Mutations in an antibody Fv directed at Glu S.griseus protease inhibitor

The surface of Glu S.griseus protease inhibitor covered by this antibody Fv comprises a helix bearing both acidic and basic side chains, a neighbouring strand rich in small and hydrophobic residues, and the loops around them. All structures and effects described here are computed, not measured.

Target sequence: MADVCSDTGKSSWPELVGINGEVAAKIIVRENPKVGAGIVKEGMMVTMDFRCDRVRVWVDKYGIVKNIPHIG

Starting design: VH: QVQLVQSGAEVKKPGASVKVSCKASGYTFTKSLMNWVRQAPGQGLEWMGDIIFDSGSTQYDKKFQGRVTMTRDTSISTAYMELSRLRSDDTAVYYCARDFGNPKNKPYSDVWGQGTTVTVSS VL: DIQMTQSPSFLSASVGDRVTITCRASQGIESSLAWYQQKPEKAPKRLIYAADNLASGVPSRFSGSGSGTEFTLTISSLQPEDFATYYCQQLGGKQDTFGQGTKLEIK

Backbone model:
């Protein structure tokens, strides 16, 4: 499982903090086509599992990326 | 105020191509994308694809893959959508729509062009 | 591809009524859902982004709710200017997808 994740390409996007989350999600998928990216509002409950094909884009009430997006 | 102004109505024959332009004016952010959405008469909205304005990177709906090309010219703040091998069911109003973020503490706002009617008939 | 199923397709209601429109996604999209209003011969206007956040200038009688696969747009007290077609749009996949639309007519 760890080896599969280590082969997935780019896994973290610190440069996207502070931009529009919908734009960030599009950038993430284009930079790593093996993942899906979805908008998650600050404070929402999410599953505690780990996935190598998922990036959660955490946004504030204005839709702005709050945390560094990463695979998980 | 940001505005999107599209090129004028087009009448085309089957087999031809059409290129619709969408010029942005007013204040804009570099990290934004332009969506293209069409609507056939009496029908719903159909997403065609988008382009990231600063990188030129595109994503197209599978239905249009191979027939659509989206480009932009950053020097004149203009995006383009070209659809080739037109057929009668491509008759629609074509919209550009720009999503752009609020850099600080303001509600989200999108902007739509006025629409470009493309009629494909013999 | 993520498919969106919007219901109802057609709705008739009176001024002052509470109106509810639902969208379901074929896969989980978390909060990546927007709602649009389109009046005849006009471009669409975004009402709701990120499932439940009101867009700029949208009256507070509009509200959104839901996450994952099921989402709801509510108009708490219908006004004459709310005659329109309403669309949801998923933004959680590689390609965006609109629902088929809900035409709202006032009795």
């Amino acid at each position: 499982m760890a080896d599969v994740c280590s082969d997935t390409g780019k896994s973290s996007w610190p440069e996207l903090v502070g931009i529009n989350g919908e734009v960030a999600a599009k950038i993430i998928v284009r930079e790593n086509p093996k993942v899906g990216a979805g908008i998650v509002k600050e404070g929402m409950m999410v599953t505690m599992d780990f996935r190598c094909d998922r990036v959660r884009v955490w946004v504030d009430k204005y839709g702005i990326v709050k945390n560094i997006p990463h695979i998980g | 105020q940001v505005q999107l102004v599209q090129s004028g109505a087009e009448v085309k024959k089957p087999g031809a191509s059409v290129k619709v332009s969408c010029k942005a004016s007013g204040y804009t952010f570099t990290k934004s994308l332009m969506n293209w959405v069409r609507q056939a008469p009496g029908q719903g909205l159909e997403w065609m694809g988008d382009i990231i304005f600063d990188s030129g990177s595109t994503q197209y709906d599978k239905k249009f893959q191979g027939r659509v090309t989206m480009t932009r010219d950053t020097s004149i703040s203009t995006a383009y959508m070209e659809l080739s091998r037109l057929r009668s069911d491509d008759t629609a109003v074509y919209y550009c729509a720009r999503d752009f973020g609020n850099p600080k503490n303001k509600p989200y706002s999108d902007v739509w062009g006025q629409g470009t009617t493309v009629t494909v008939s013999s | 591809d993520i498919q969106m199923t919007q219901s109802p397709s057609f709705l008739s209601a009176s001024v002052g009524d509470r109106v509810t429109i639902t969208c379901r996604a074929s896969q989980g999209i978390e909060s990546s859902l927007a709602w649009y209003q389109q009046k005849p011969e006009k471009a669409p206007k975004r009402l709701i982004y990120a499932a439940d956040n009101l867009a700029s200038g949208v009256p507070s009688r509009f509200s959104g709710s839901g996450s994952g696969t099921e989402f709801t747009l509510t108009i708490s007290s219908l006004q004459p200017e709310d005659f329109a077609t309403y669309y949801c749009q998923q933004l959680g996949g590689k390609q965006d997808t609109f629902g088929q639309g809900t035409k709202l007519e006032i009795k």

Binder residues are marked HC (heavy chain) or LC (light chain), and unmarked residues belong to the target. Numbering is sequential along each chain. Initially, HC Asp50 pairs with Lys26 and Arg30 on the helix, LC Asp96 with Lys26, and LC Arg46 with Glu22. CDR-L1 lies along the strand at Ile39 and Val40, while CDR-H3 reaches loop residues Asn20 and Tyr62. Each mutant is made from the running best and compared with it.

1. Our model estimates that LC G92Y greatly boosts binding. The glycine in CDR-L3 only grazes Ala37, whereas tyrosine lies across Gly36, Ala37 and Gly38. These small residues leave the strand backbone accessible, which probably suits a flat ring. HC Asp50 and HC Gln59 also gain contacts with the helix. This mutant becomes the running best.

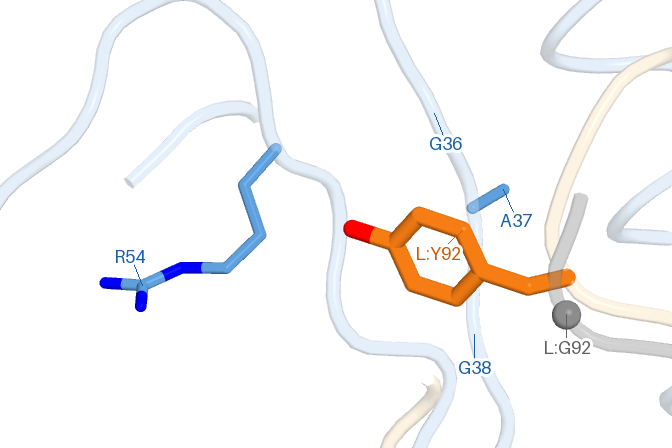
LC G92Y, with the old residue in gray, the new in orange, and target Gly36, Ala37, Gly38 and Arg54 in blue. Only one of the repeated predictions is pictured each time, with dashes for its possible hydrogen bonds; a bond that most other predictions lack is treated as absent in the text.

2. The predicted outcome of HC Q59E, HC G101N, HC Y108N and LC Y92V for engagement of the target is a large loss. Both asparagines reach Asn20, but the glutamate drops the hydrogen bond to Arg30, and valine keeps only a faint contact with Ala37. Uncovering the strand is a likely contributor, although the mutations cannot be separated.

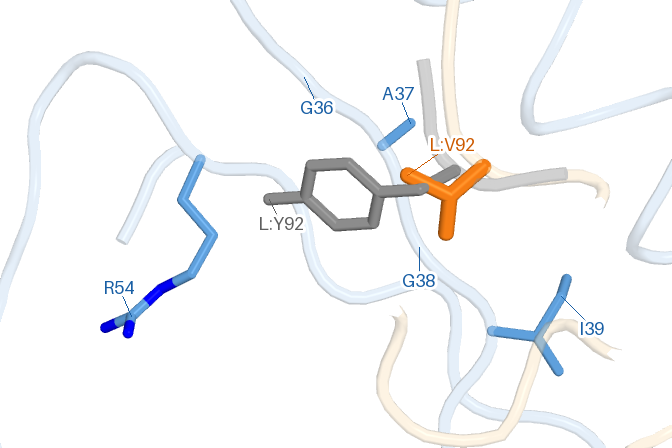
LC Y92V beside target Gly36, Ala37, Gly38 and Ile39.

3. What HC P103T, HC N105V, LC E30F and LC A50W do to modelled binding is weaken it. Phenylalanine spreads over the strands but gives up the salt bridge to Arg56. Tryptophan reaches Glu22, Ile39 and Tyr62, while HC position 105 and LC Tyr49 lose Tyr62, and hydrogen bonds to the Lys61 backbone disappear. The added bulk seems not to repay the lost polar contacts.

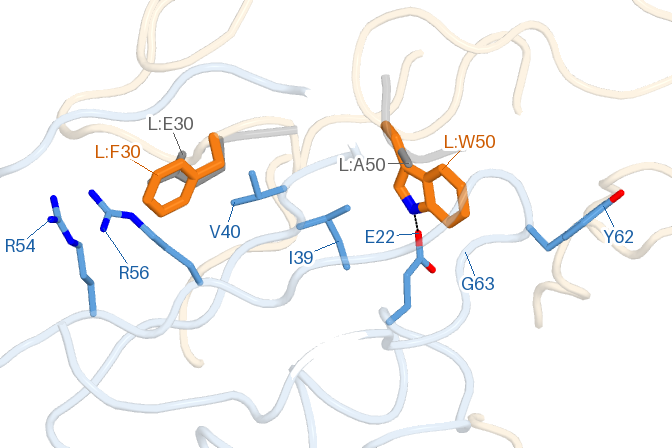
LC E30F and LC A50W among target Glu22, Ile39, Val40, Arg56 and Tyr62.

4. Our model estimates that LC D52S leaves binding essentially unchanged. In CDR-L2, a salt bridge to Lys41 becomes a hydrogen bond, suggesting that a neutral polar partner serves this lysine about equally well. The mutation is not kept.

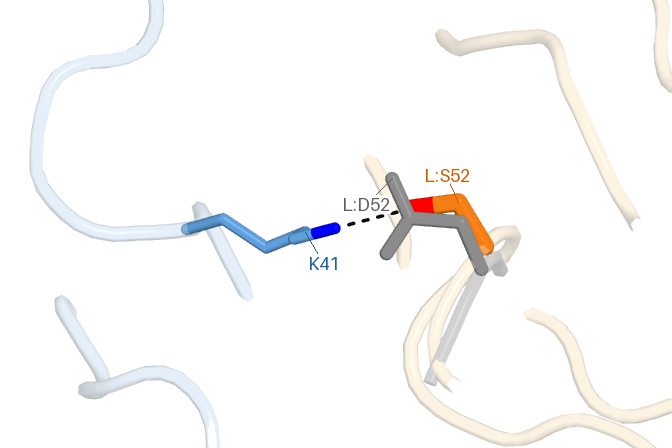
LC D52S beside target Lys41.

5. The computed outcome of HC D50G is a loss of binding. The CDR-H2 aspartate bridges Lys26 and Arg30, one helical turn apart, and glycine holds neither. New backbone hydrogen bonds from CDR-L3 to Lys26 apparently cannot replace a carboxylate at this basic patch, so the aspartate stays.

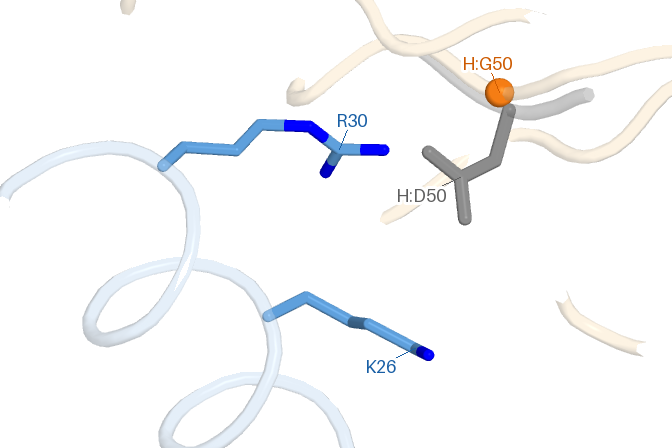
HC D50G with target Lys26 and Arg30.

6. What HC D99I is expected to do to binding is leave it much as it is. Isoleucine removes a CDR-H3 negative charge from beside Glu22 but merely brushes Asn20, Glu22 and Val23. Relieving that repulsion seems insufficient alone, and the running best stands.

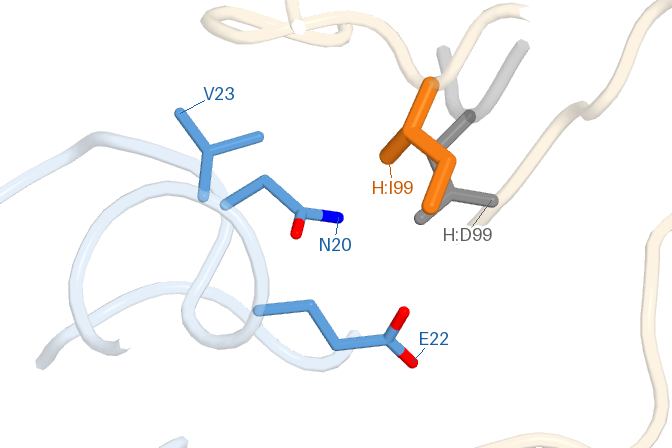
HC D99I near target Asn20, Glu22 and Val23.

7. By our model's estimate, HC K104E makes little difference to binding. Neither side chain holds a lasting contact with the target, which probably explains why this CDR-H3 position tolerates charge reversal. The lysine is retained.

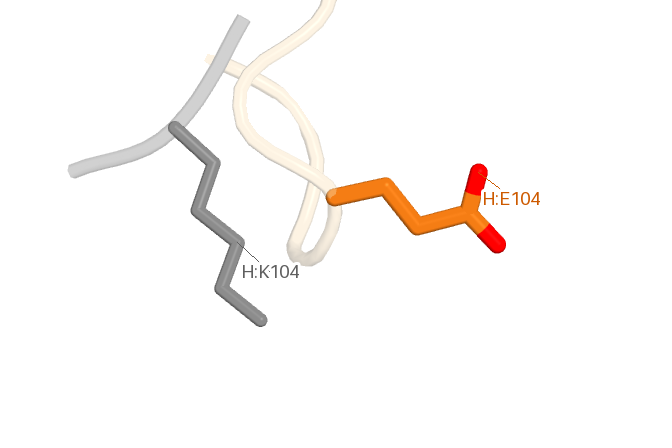
HC K104E, with the old binder laid onto the new pose and no target residue near enough to draw.

8. For HC D50E, HC K106I, LC E30M and LC Y92W, the predicted outcome is a large loss of binding. Glutamate preserves both helix salt bridges, and tryptophan still covers Gly36 to Gly38. However, methionine forfeits the salt bridge to Arg56, and HC Ser57 and HC Gln59 lose hydrogen bonds to Arg30. The longer acid may disturb its neighbours, but no single cause is isolated.

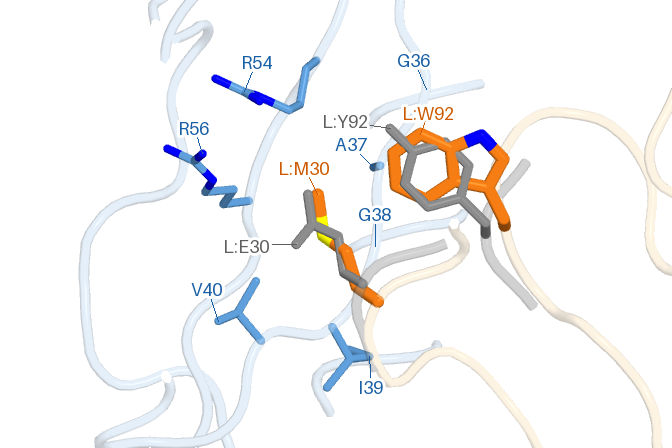
LC E30M and LC Y92W against target Gly36 to Val40, Arg54 and Arg56.

9. What HC D99I, HC F100P, LC D52S and LC L91Y do to predicted binding is strengthen it. HC Pro100 and HC Gly101 form backbone hydrogen bonds with Asn20, which the phenylalanine only skimmed, and HC Pro103 settles against Asn20 and Ile64. HC Ile99 now rests on Glu22, as does LC Tyr91 in place of leucine, while LC Ser52 hydrogen-bonds to Lys41. Since HC D99I and LC D52S are each neutral alone, the gain plausibly comes from proline shaping CDR-H3, from the tyrosine, or from the combination. All four are carried forward in the new running best.

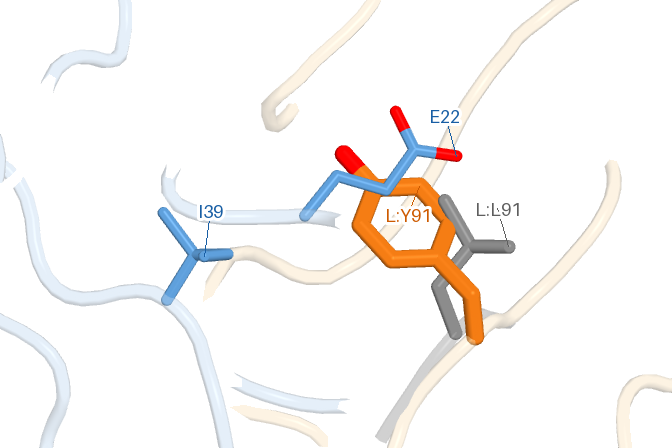
LC L91Y beside target Glu22 and Ile39.

10. Our model estimates that HC T58D, LC S31N, LC S32G and LC Y91L sharply diminish binding. Both CDR-L1 hydrogen bonds to the Ile39 backbone vanish, LC position 91 leaves Glu22, and HC Pro100 loses its bond to Asn20. HC position 58 stays at the fringe of Arg30. Release of the strand edge is a plausible cause, and the mutant is set aside.

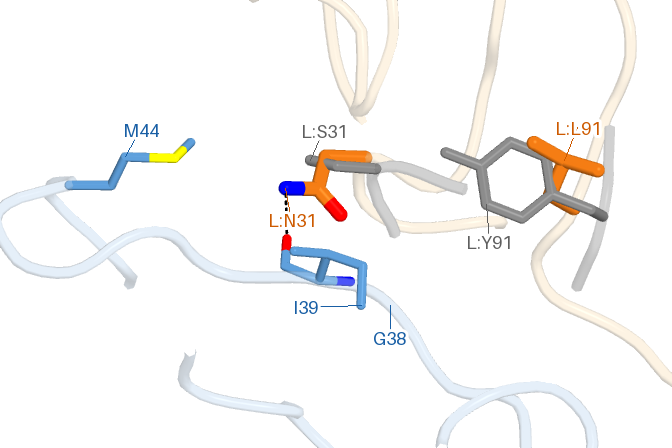
LC S31N and LC Y91L near target Gly38, Ile39 and Met44, with the old binder laid onto the new pose.

11. The modelled outcome of LC S31N, LC N53D, LC Y91L and LC Y92L for target engagement is a loss. Here LC Asn31 keeps the backbone bond to Ile39 and LC Leu91 stays on Glu22, so neither mutation inevitably breaks those contacts. The aspartate forms a salt bridge with Lys41 but releases the Lys61 backbone. LC Leu92 scarcely reaches Ala37 and Gly38, again suggesting that an aliphatic side chain covers this patch poorly.

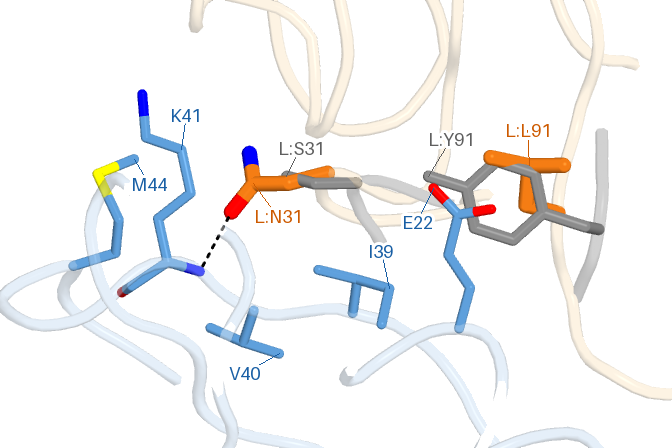
LC S31N and LC Y91L with target Glu22, Ile39, Val40 and Lys41.

12. What HC Y108S, LC S32R, LC Y49R and LC Y92S do to computed binding is weaken it greatly. The new serines abandon the contacts that tyrosines made with Asn20, Glu22 and Gly36 to Gly38. LC Arg49 trades Tyr62 for a salt bridge to Glu22, and LC Arg32 bonds to the backbone of Ala37 instead of Ile39. The pose shifts, perhaps because three aromatic supports go at once.

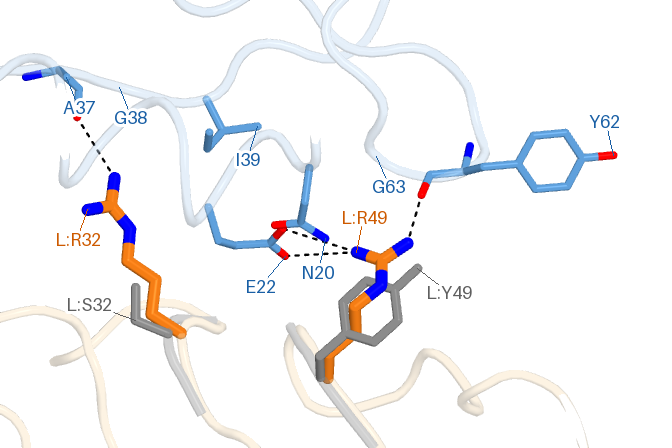
LC Y49R and LC S32R near target Glu22, Ala37, Ile39 and Tyr62, with the old binder laid onto the new pose.

13. Our model estimates that HC I52D, HC S57D, HC G101T and HC P107Y hardly change binding. Neither aspartate forms a salt bridge with Arg30, and the earlier packing and hydrogen bonds there fade. Threonine keeps the backbone bond to Asn20 while adding contact with Ile19 and Val23, and tyrosine replaces proline against Tyr62. Gains and losses may cancel, and the running best is unchanged.

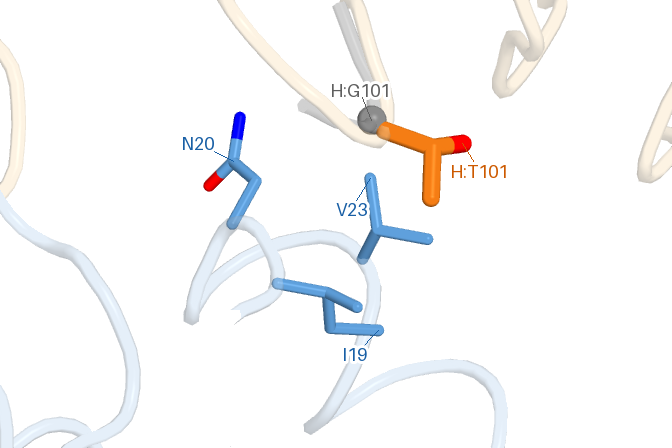
HC G101T beside target Ile19, Asn20 and Val23.

14. The expected outcome of HC S57Q, HC P100Y, HC K104L and LC K94Y is a loss of binding. Glutamine touches Arg30 without the serine's hydrogen bonds, and HC positions 100 and 101 lose their backbone bonds to Asn20. LC Tyr94 retains Val29 but not the bond to the Pro33 backbone, while leucine gives up only a marginal contact with Ile64. The missing hydrogen bonds together offer a likely explanation.

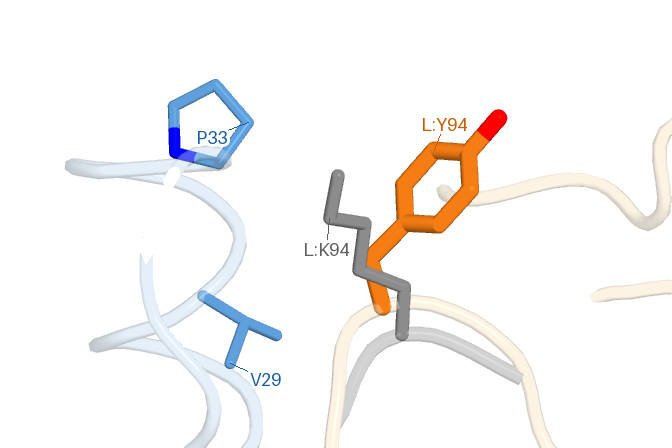
LC K94Y with target Val29 and Pro33.

15. What HC K106T does to predicted binding is leave it about as it is. Threonine sits against Tyr62 and Ile64, where lysine only grazed Tyr62, but HC Pro103 loses Asn20 and HC Asn105 loses Tyr62. Contact appears simply to be redistributed along CDR-H3, and the mutation is not adopted.

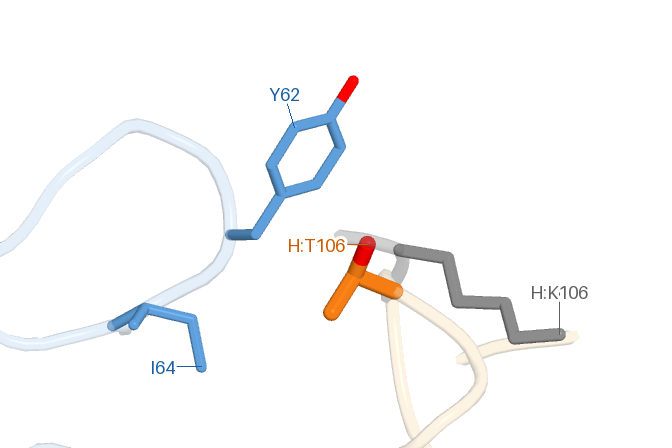
HC K106T beside target Tyr62 and Ile64.

The best design overall is mutant 9, which carries HC D99I, HC F100P, LC D52S, LC L91Y and LC G92Y. It is predicted to bind far better than the starting design, and its interface is modelled with confidence.

Final design: VH: QVQLVQSGAEVKKPGASVKVSCKASGYTFTKSLMNWVRQAPGQGLEWMGDIIFDSGSTQYDKKFQGRVTMTRDTSISTAYMELSRLRSDDTAVYYCARIPGNPKNKPYSDVWGQGTTVTVSS VL: DIQMTQSPSFLSASVGDRVTITCRASQGIESSLAWYQQKPEKAPKRLIYAASNLASGVPSRFSGSGSGTEFTLTISSLQPEDFATYYCQQYYGKQDTFGQGTKLEIK

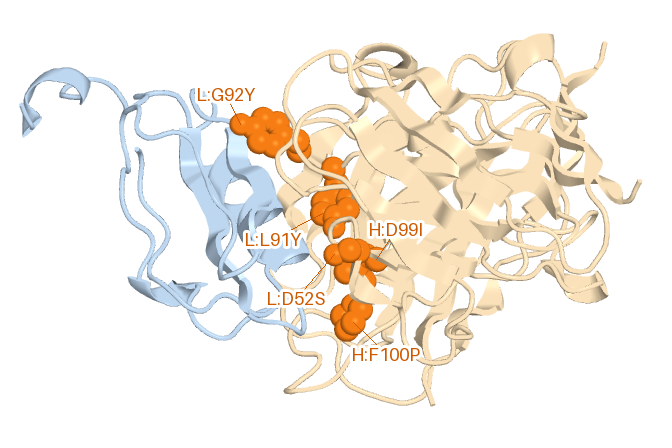
The final complex, with the target in pale blue, the binder in pale orange and side chains that differ from the start as orange spheres.

The predictions most clearly favor two features, each tested alone: tyrosine at LC position 92 to cover Gly36 to Gly38, and aspartate at HC position 50 to pair with Lys26 and Arg30. With less certainty, because the evidence comes from combined mutations, they favor HC Pro100 in a loop whose backbone meets Asn20, with HC Ile99 and LC Tyr91 against Glu22. Similar evidence supports keeping LC Ser31 and LC Ser32 on the Ile39 backbone, HC Ser57 on Arg30, HC Tyr108 on Asn20 and Glu22, and LC Tyr49 on Tyr62. LC position 52 and HC positions 104 and 106 tolerate the single mutations tried. The changes to avoid, on these predictions, are removing the acid from the basic helix patch, placing small or aliphatic residues at LC position 92, and adding bulk at the expense of existing hydrogen bonds and salt bridges.